Engineer: The surface this binder covers is a mostly helical, largely hydrophobic patch on a polyketide cyclase from Chloroflexota.

The target sequence is MVKYEATIQSKHDLADVFEYLSNFCSVTQWDPNVIEANQIVGSSAEIGSSYEVIAKFGVSKVPLRYEIVKLVASREIELMALAPNFVARDVMKFRENNGGTVVQYQAELNFSGFWKLLSPLMQLIFNRTGDKAAAGLEKCLNVRELVKI

The starting binder, a 77-residue minibinder, is SPFPNFKSREEIRSFLRNMGIMMGAIASDAYEILFGDDDEAAQAGKSDEEKLGEATFLLNSLPPLLRFYLRALRELQ

Here is the predicted structure of the unmutated complex.
């Protein structure tokens, strides 16, 4: 299993940060490895809402289908992407801190079969990918006004 | 053996495609570690020795992956 975790602080209110990130199309604003994100199931952020994400991976573009599998208002968002060779799981947890918001971002990548052998290698790549996403998220969540999606 | 038992030509083609994507990502990431933009957060605070070690680890994975690729390619025949 490949794991990444980061904690991001935002000056914005908990409800506003949660609402912004609960629309997973926002990922294109903060993760430089994501080219496109379009909602393909549902019309709002709810359990079962699904998104087609086009991610950069090396020189390739990889389509992933993410689904919201857990949504607890102002507390937690969990998304999963199921692919033939791996499962991706992203969890964002939210809490108030000094009038702002703390977001704990956790990403897991669980390879199956032959591809499990690549987990140590993927951990190294995923650490770099995660650091870029976390830096983008920190920047995005600390602009004067959160971007409307 | 971790090597897959392919049940169809489509499974072989999918394996070759995914292996190509993976090897390309490994080579690209190794290059970016060594020669990429030093201002990016992902590179912040890393020494040249740390960068070389990471890139070397990534690149040393390519020969075994190429052998798996060629083994799968032979099964297309």
């Amino acid at each position: 299993m490949v794991k990444y975790e980061a904690t991001i602080q935002s000056k914005h209110d908990l409800a506003d940060v949660f609402e912004y990130l609960s629309n997973f199309c926002s990922v294109t604003q903060w993760d430089p490895n994501v080219i496109e994100a379009n909602q393909i199931v549902g019309s709002s952020a709810e359990i079962g809402s699904s998104y087609e994400v086009i991610a950069k991976f090396g020189v390739s573009k990889v389509p992933l289908r993410y689904e919201i599998v857990k949504l607890v208002a102002s507390r937690e968002i969990e998304l999963m992407a199921l692919a033939p060779n791996f499962v991706a799981r992203d969890v964002m947890k939210f809490r108030e801190n000094n009038g702002g918001t703390v977001v704990q971002y956790q990403a897991e990548l669980n390879f199956s079969g032959f591809w499990k052998l690549l987990s140590p290698l993927m951990q190294l790549i995923f650490n770099r990918t995660g650091d870029k996403a976390a830096a983008g998220l920190e920047k995005c969540l600390n602009v004067r006004e959160l971007v409307k999606i | 053996s971790p090597f897959p038992n392919f049940k169809s030509r489509e499974e072989i083609r999918s394996f070759l495609r995914n292996m190509g994507i993976m090897m390309g990502a490994i080579a690209s990431d190794a290059y970016e570690i060594l020669f990429g933009d030093d201002d990016e957060a992902a590179q912040a605070g890393k020494s040249d020795e740390e960068k070389l070690g990471e890139a070397t680890f990534l690149l040393n994975s390519l020969p075994p992956l190429l052998r798996f690729y060629l083994r799968a390619l032979r099964e297309l025949q």

How do they fit together?

Analyst: Two binder helices and the N-terminal loop cover the target's helical stretch from Phe114 to Arg128, and the first helix also reaches target Phe57. Every structure and binding change here is a computed prediction, with nothing measured at the bench. Each swap is made in the best design so far, the parent.

Engineer: Tell me whether E40D affects binding.

Analyst: It seems to: predicted binding improves. Glu40, in the loop between the binder's helices, has no steady contact, whereas Asp40 forms a salt bridge with target Lys132. Binder Gln43 also gains a hydrogen bond to target Arg128. The shorter side chain probably places its charge better. This design becomes the parent.

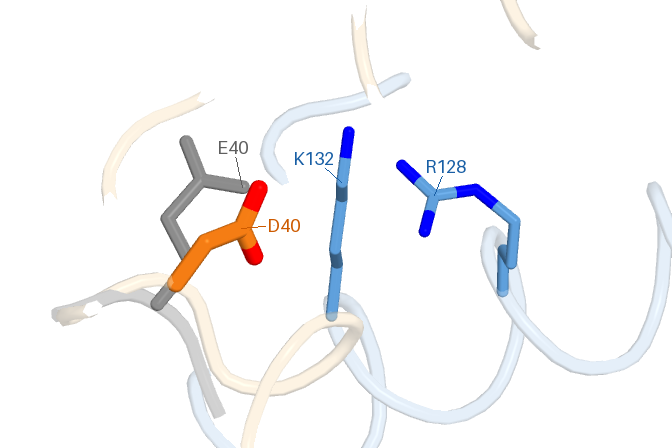
E40D near target Arg128 and Lys132, with the old side chain gray, the new one orange and target residues blue. The close-ups each come from a single predicted structure, whose polar contacts are dashed; some don't hold up in repeat predictions, and the text doesn't count them.

Engineer: What's the verdict on L65Q: tighter, looser or the same?

Analyst: Looser, by prediction. Either residue touches target Leu118 from the second helix, but a polar amide is probably a poor partner for leucine. Binder Asp40 also loses some contact with target Lys132.

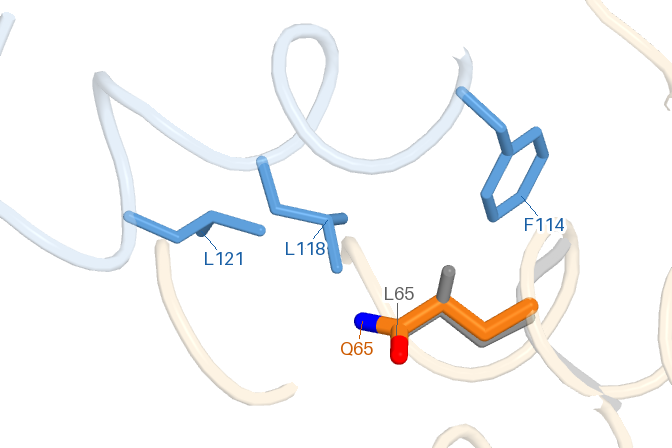
L65Q with target Phe114, Leu118 and Leu121.

Engineer: Would ordering T56S give me a better binder?

Analyst: No, the prediction is an equivalent one. Neither threonine nor serine at this second-helix position makes steady contact with the target, so the parent stays.

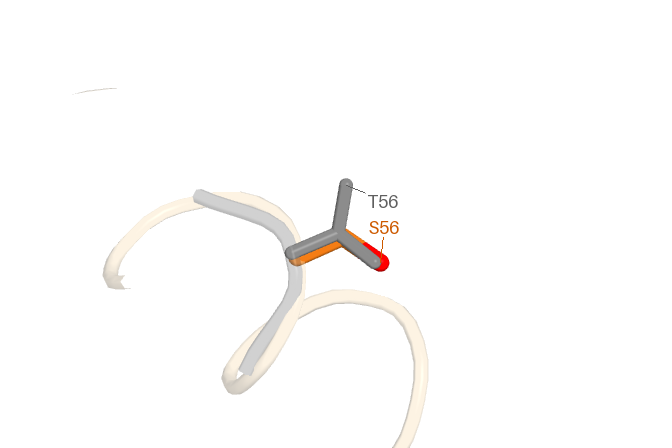
T56S, with no target residue near enough to draw.

Engineer: Is the K46R version better than the parent?

Analyst: No, it's predicted to be poorer. Both side chains put a positive charge on the binder's loop near target Arg128. With arginine, the second helix loses two contacts, Glu54 with target Leu124 and Phe57 with target Pro120, suggesting a shift in how it sits.

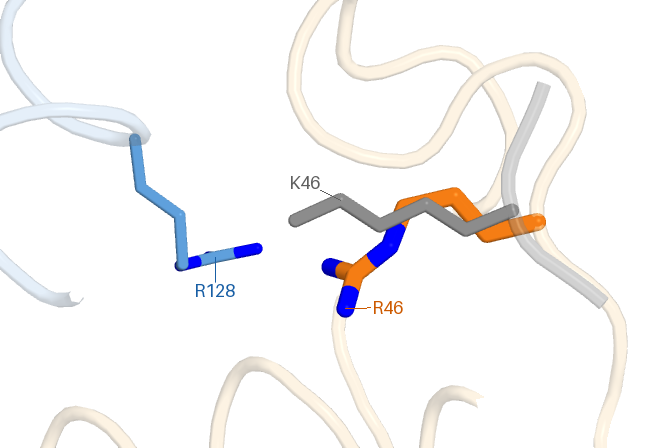
K46R beside target Arg128.

Engineer: Can I order P4K without losing binding?

Analyst: No, predicted binding drops. Pro4, in the N-terminal loop, rests against target Phe114, while lysine finds no steady partner. Binder Phe57 also leaves target Pro120. A flexible, charged chain seems a poor substitute for proline's ring.

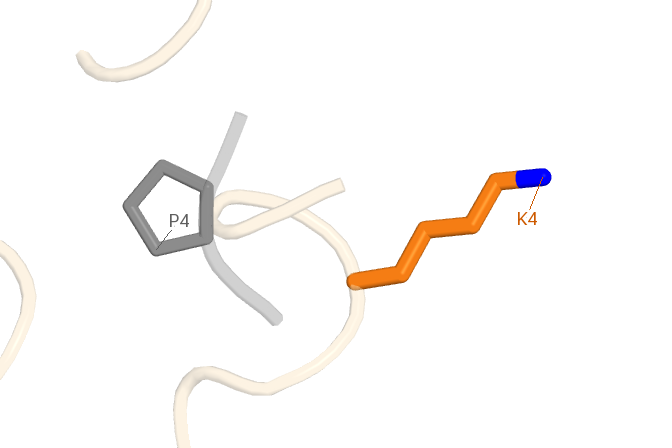
P4K, with the old binder laid onto the new pose and no target residue near enough to draw.

Engineer: Does A41Q raise, lower or preserve binding?

Analyst: It lowers it in the model. Ala41 grazes target Asp131, Lys132 and Ala135, while glutamine holds no steady contact. The binder's loop appears to rearrange: Asp40 switches its salt bridge from target Lys132 to Arg128, and Ala42 trades Lys132 for Asp131.

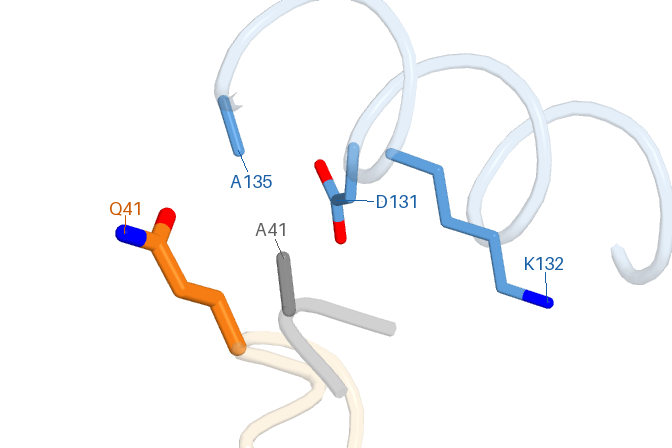
A41Q with target Asp131, Lys132 and Ala135.

Engineer: Does M19F affect binding?

Analyst: It seems to: predicted binding weakens sharply. Like methionine, phenylalanine meets target Phe114 and Trp115 from the first helix. But binder Phe57 loses target Pro120 and Leu121, and binder Glu54 loses Leu124, despite a new salt bridge from Asp40 to target Arg128. The rigid ring may push the second helix out of place.

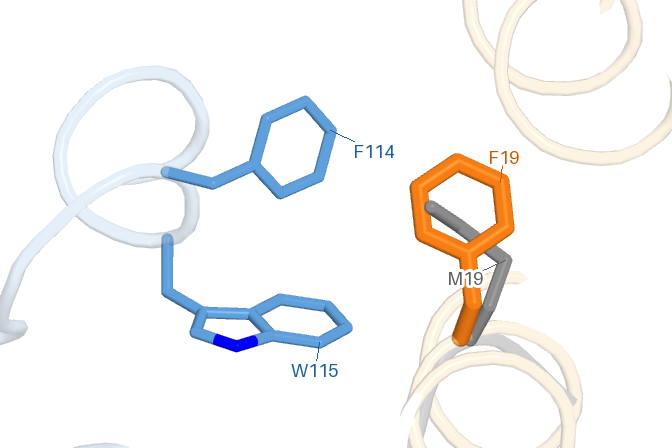
M19F with target Phe114 and Trp115.

Engineer: Tighter, looser or the same for A42Y?

Analyst: Looser, the model says. Ala42 nestles against target Arg128 and Lys132. Tyrosine reaches Asn127, Arg128 and Asp131 instead, and the salt bridge from binder Asp40 to Lys132 disappears. Bulk here probably displaces the loop.

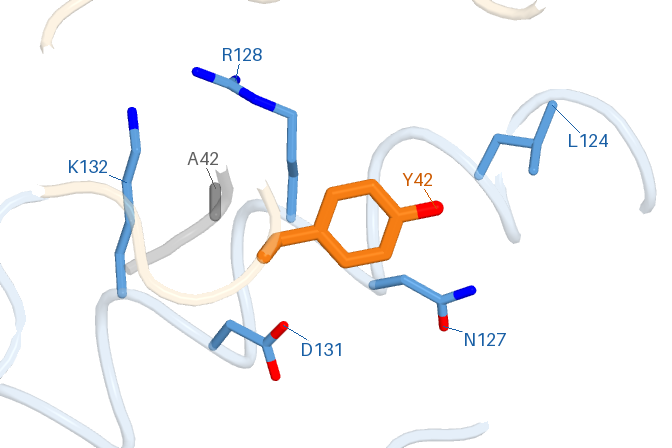
A42Y with target Leu124, Asn127, Arg128, Asp131 and Lys132.

Engineer: Would P4I get me a better binder?

Analyst: No, a worse one is predicted. Isoleucine keeps the contact with target Phe114, yet binder Phe57 again loses target Pro120. Since both lysine and isoleucine fall short, proline's backbone rigidity may be what matters.

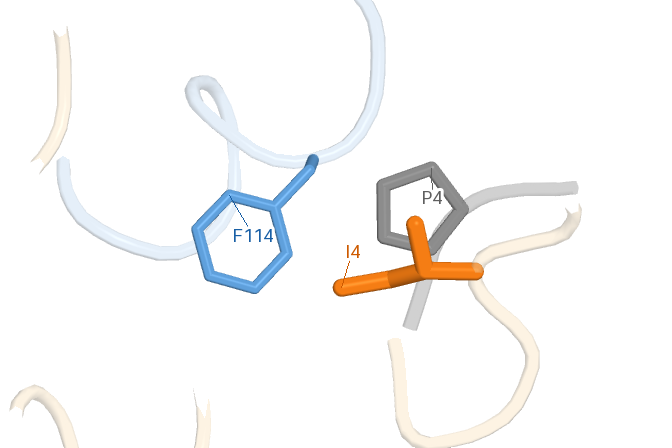
P4I beside target Phe114.

Engineer: Does the E32Y version beat the parent?

Analyst: No, it's modelled as poorer. Both residues only brush target Arg128 from the first helix, but tyrosine removes a negative charge that may complement it. Binder Asp40 and Phe57 also lose contact with target Lys132 and Pro120, respectively.

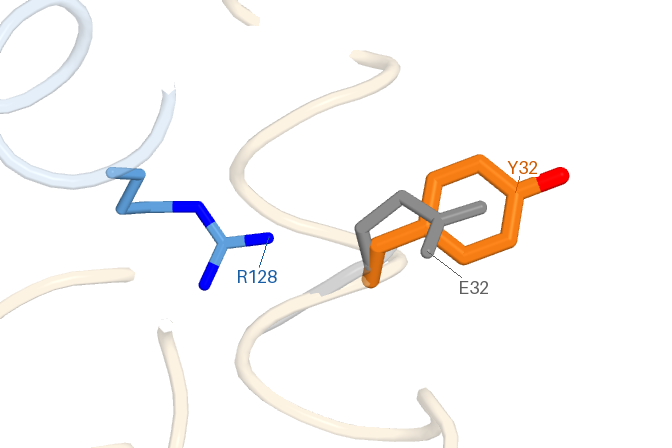
E32Y beside target Arg128.

Engineer: Can I order I33V and keep my binding?

Analyst: No, binding is expected to drop. Valine still touches target Arg128, but binder Glu54, Phe57 and Leu58 lose target Leu124, Pro120 and Ile125, respectively. Isoleucine's extra carbon may help the first helix support the second.

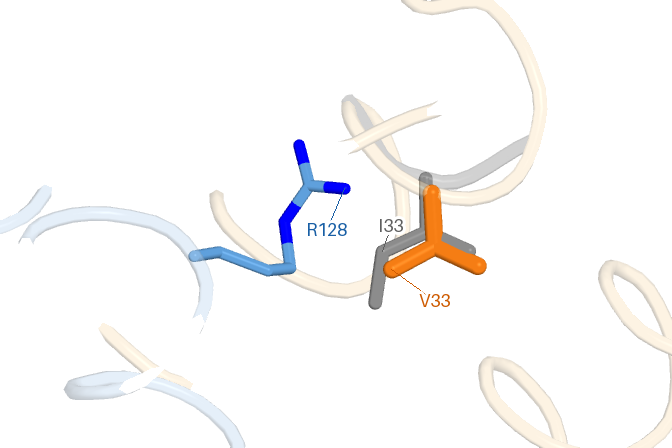
I33V beside target Arg128.

Engineer: Indicate whether K46Q raises, lowers or preserves binding.

Analyst: It lowers predicted binding. Glutamine removes the like charge near target Arg128 but makes no steady contact. Binder Gln43 loses its hydrogen bond to Arg128, and the same second-helix contacts go as with K46R. Lysine may help shape the loop, though its own contacts don't explain its advantage.

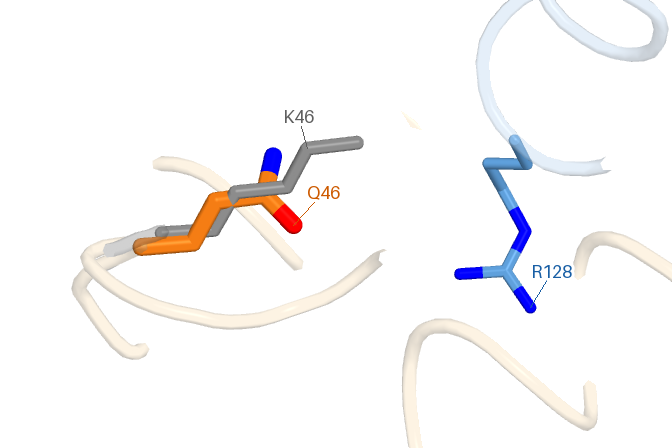
K46Q beside target Arg128.

Engineer: Tell me whether F68M changes binding.

Analyst: It doesn't appear to in the prediction. Methionine takes over the second helix's contact with target Phe114, so an aromatic ring seems unnecessary. The parent keeps Phe68.

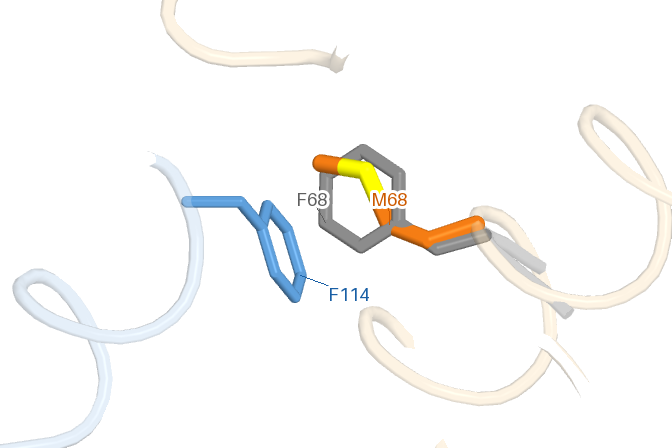
F68M beside target Phe114.

Engineer: Your verdict on F57E?

Analyst: Predicted to be looser. The binder's Phe57 spans target Pro120, Leu121 and Leu124. Glutamate keeps only Leu124, which binder Glu54 now loses. A short, charged side chain probably can't cover this hydrophobic patch as the ring does.

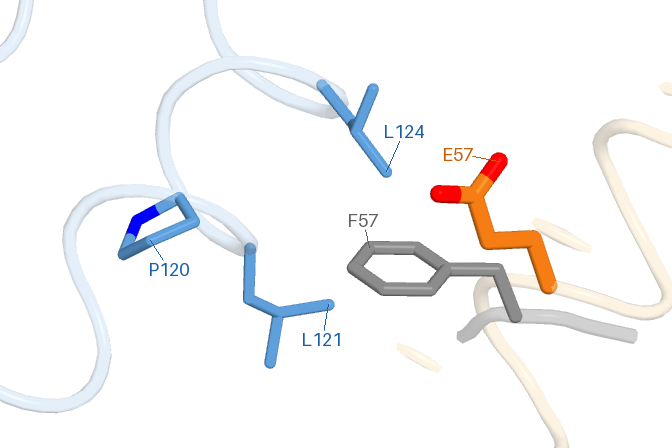
F57E with target Pro120, Leu121 and Leu124.

Engineer: Would ordering P2E give me a better binder?

Analyst: No, a worse one, as modelled. Pro2 lies against target Leu117, whereas glutamate merely skims Leu117 and Phe114, and binder Phe57 loses target Pro120. This nonpolar edge likely offers a carboxylate little.

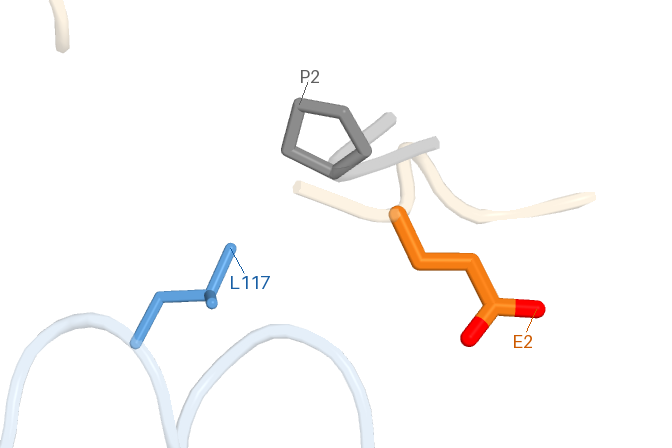
P2E beside target Leu117.

Engineer: Is the D29E version better than the parent?

Analyst: Yes, it's predicted to be the better binder. Both acids touch target Ile125 and form a salt bridge with Arg128 from the first helix. With glutamate, binder Ala42 adds a backbone hydrogen bond to Arg128. The longer reach may position that arginine to meet the loop. The parent now carries E40D+D29E.

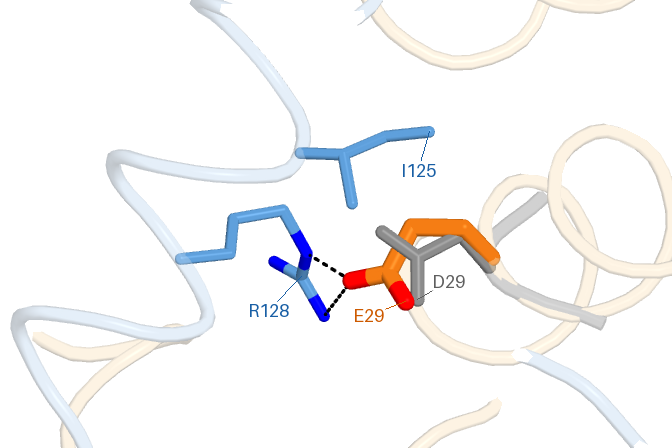
D29E with target Ile125 and Arg128.

Engineer: Can I order N18D without losing binding?

Analyst: Yes, predicted binding holds steady. Aspartate keeps the first helix's contact with target Trp115 and adds a hydrogen bond to target Asn85. That bond may only repay the cost of shielding a charge from water. Asn18 stays.

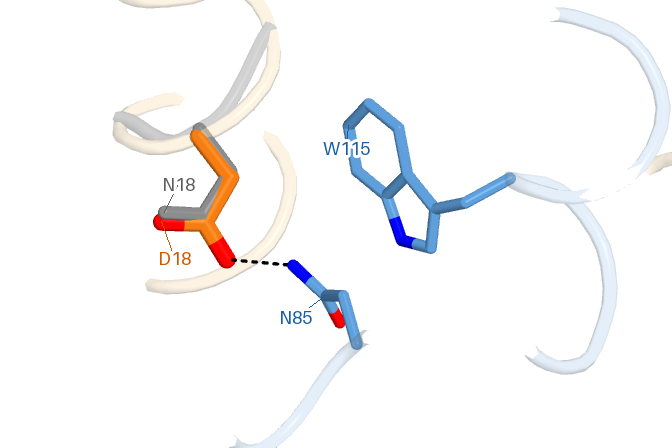
N18D with target Asn85 and Trp115.

Engineer: Does F68D raise, lower or preserve binding?

Analyst: It preserves it in the model. Even aspartate still touches target Phe114. With methionine also tolerated, this contact probably contributes little, and the parent is unchanged.

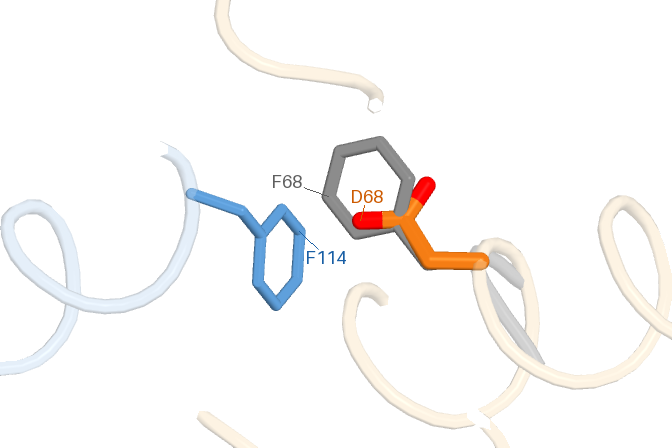
F68D beside target Phe114.

Engineer: Does M19L affect binding?

Analyst: Not appreciably, by prediction. Leucine keeps target Trp115 but gives up Phe114. Phenylalanine touches both and fares far worse, so fit seems to matter more here than reaching both rings. Met19 stays.

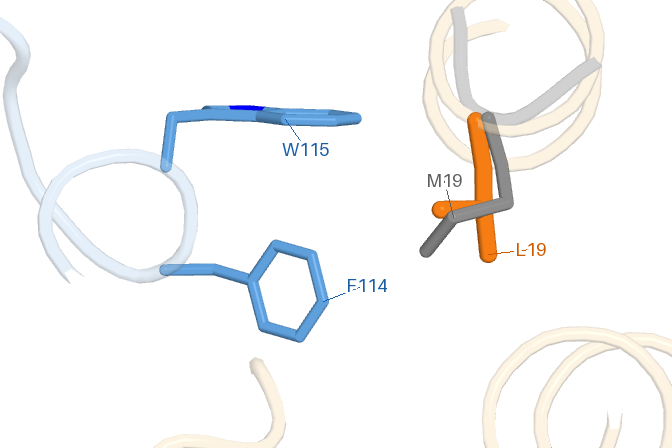
M19L with target Phe114 and Trp115.

Engineer: Which design comes out best?

Analyst: E40D+D29E, which is predicted to bind far better than the start, with a confidently modelled interface.

Its sequence is SPFPNFKSREEIRSFLRNMGIMMGAIASEAYEILFGDDDDAAQAGKSDEEKLGEATFLLNSLPPLLRFYLRALRELQ

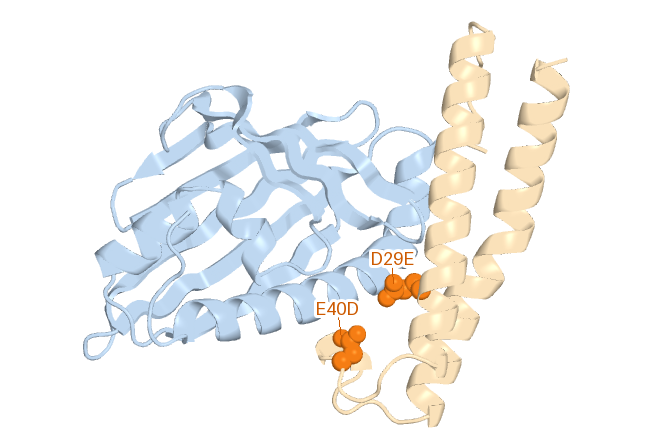
The final complex, with the target pale blue, the binder pale orange and the side chains changed from the start as orange spheres.

Engineer: So what does this target want from a binder?

Analyst: The predictions favor nonpolar side chains over the target's hydrophobic stretch, from Phe114 to Ile125. On the binder, that means prolines at 2 and 4, methionine or leucine at 19, phenylalanine at 57 and leucine at 65. Binder Phe15, Met22 and Leu58 also line this face, though no swap tests them.

At target Arg128 and Lys132, the predictions favor acids of matching reach, binder Glu29 and Asp40, with Glu32, Ile33 and Lys46 retained and small alanines at 41 and 42. Binder positions 18, 56 and 68 tolerate the swaps tried. The changes to avoid are an aromatic ring at 19, bulk in the connecting loop, and polar or charged replacements at 2, 4, 57 and 65.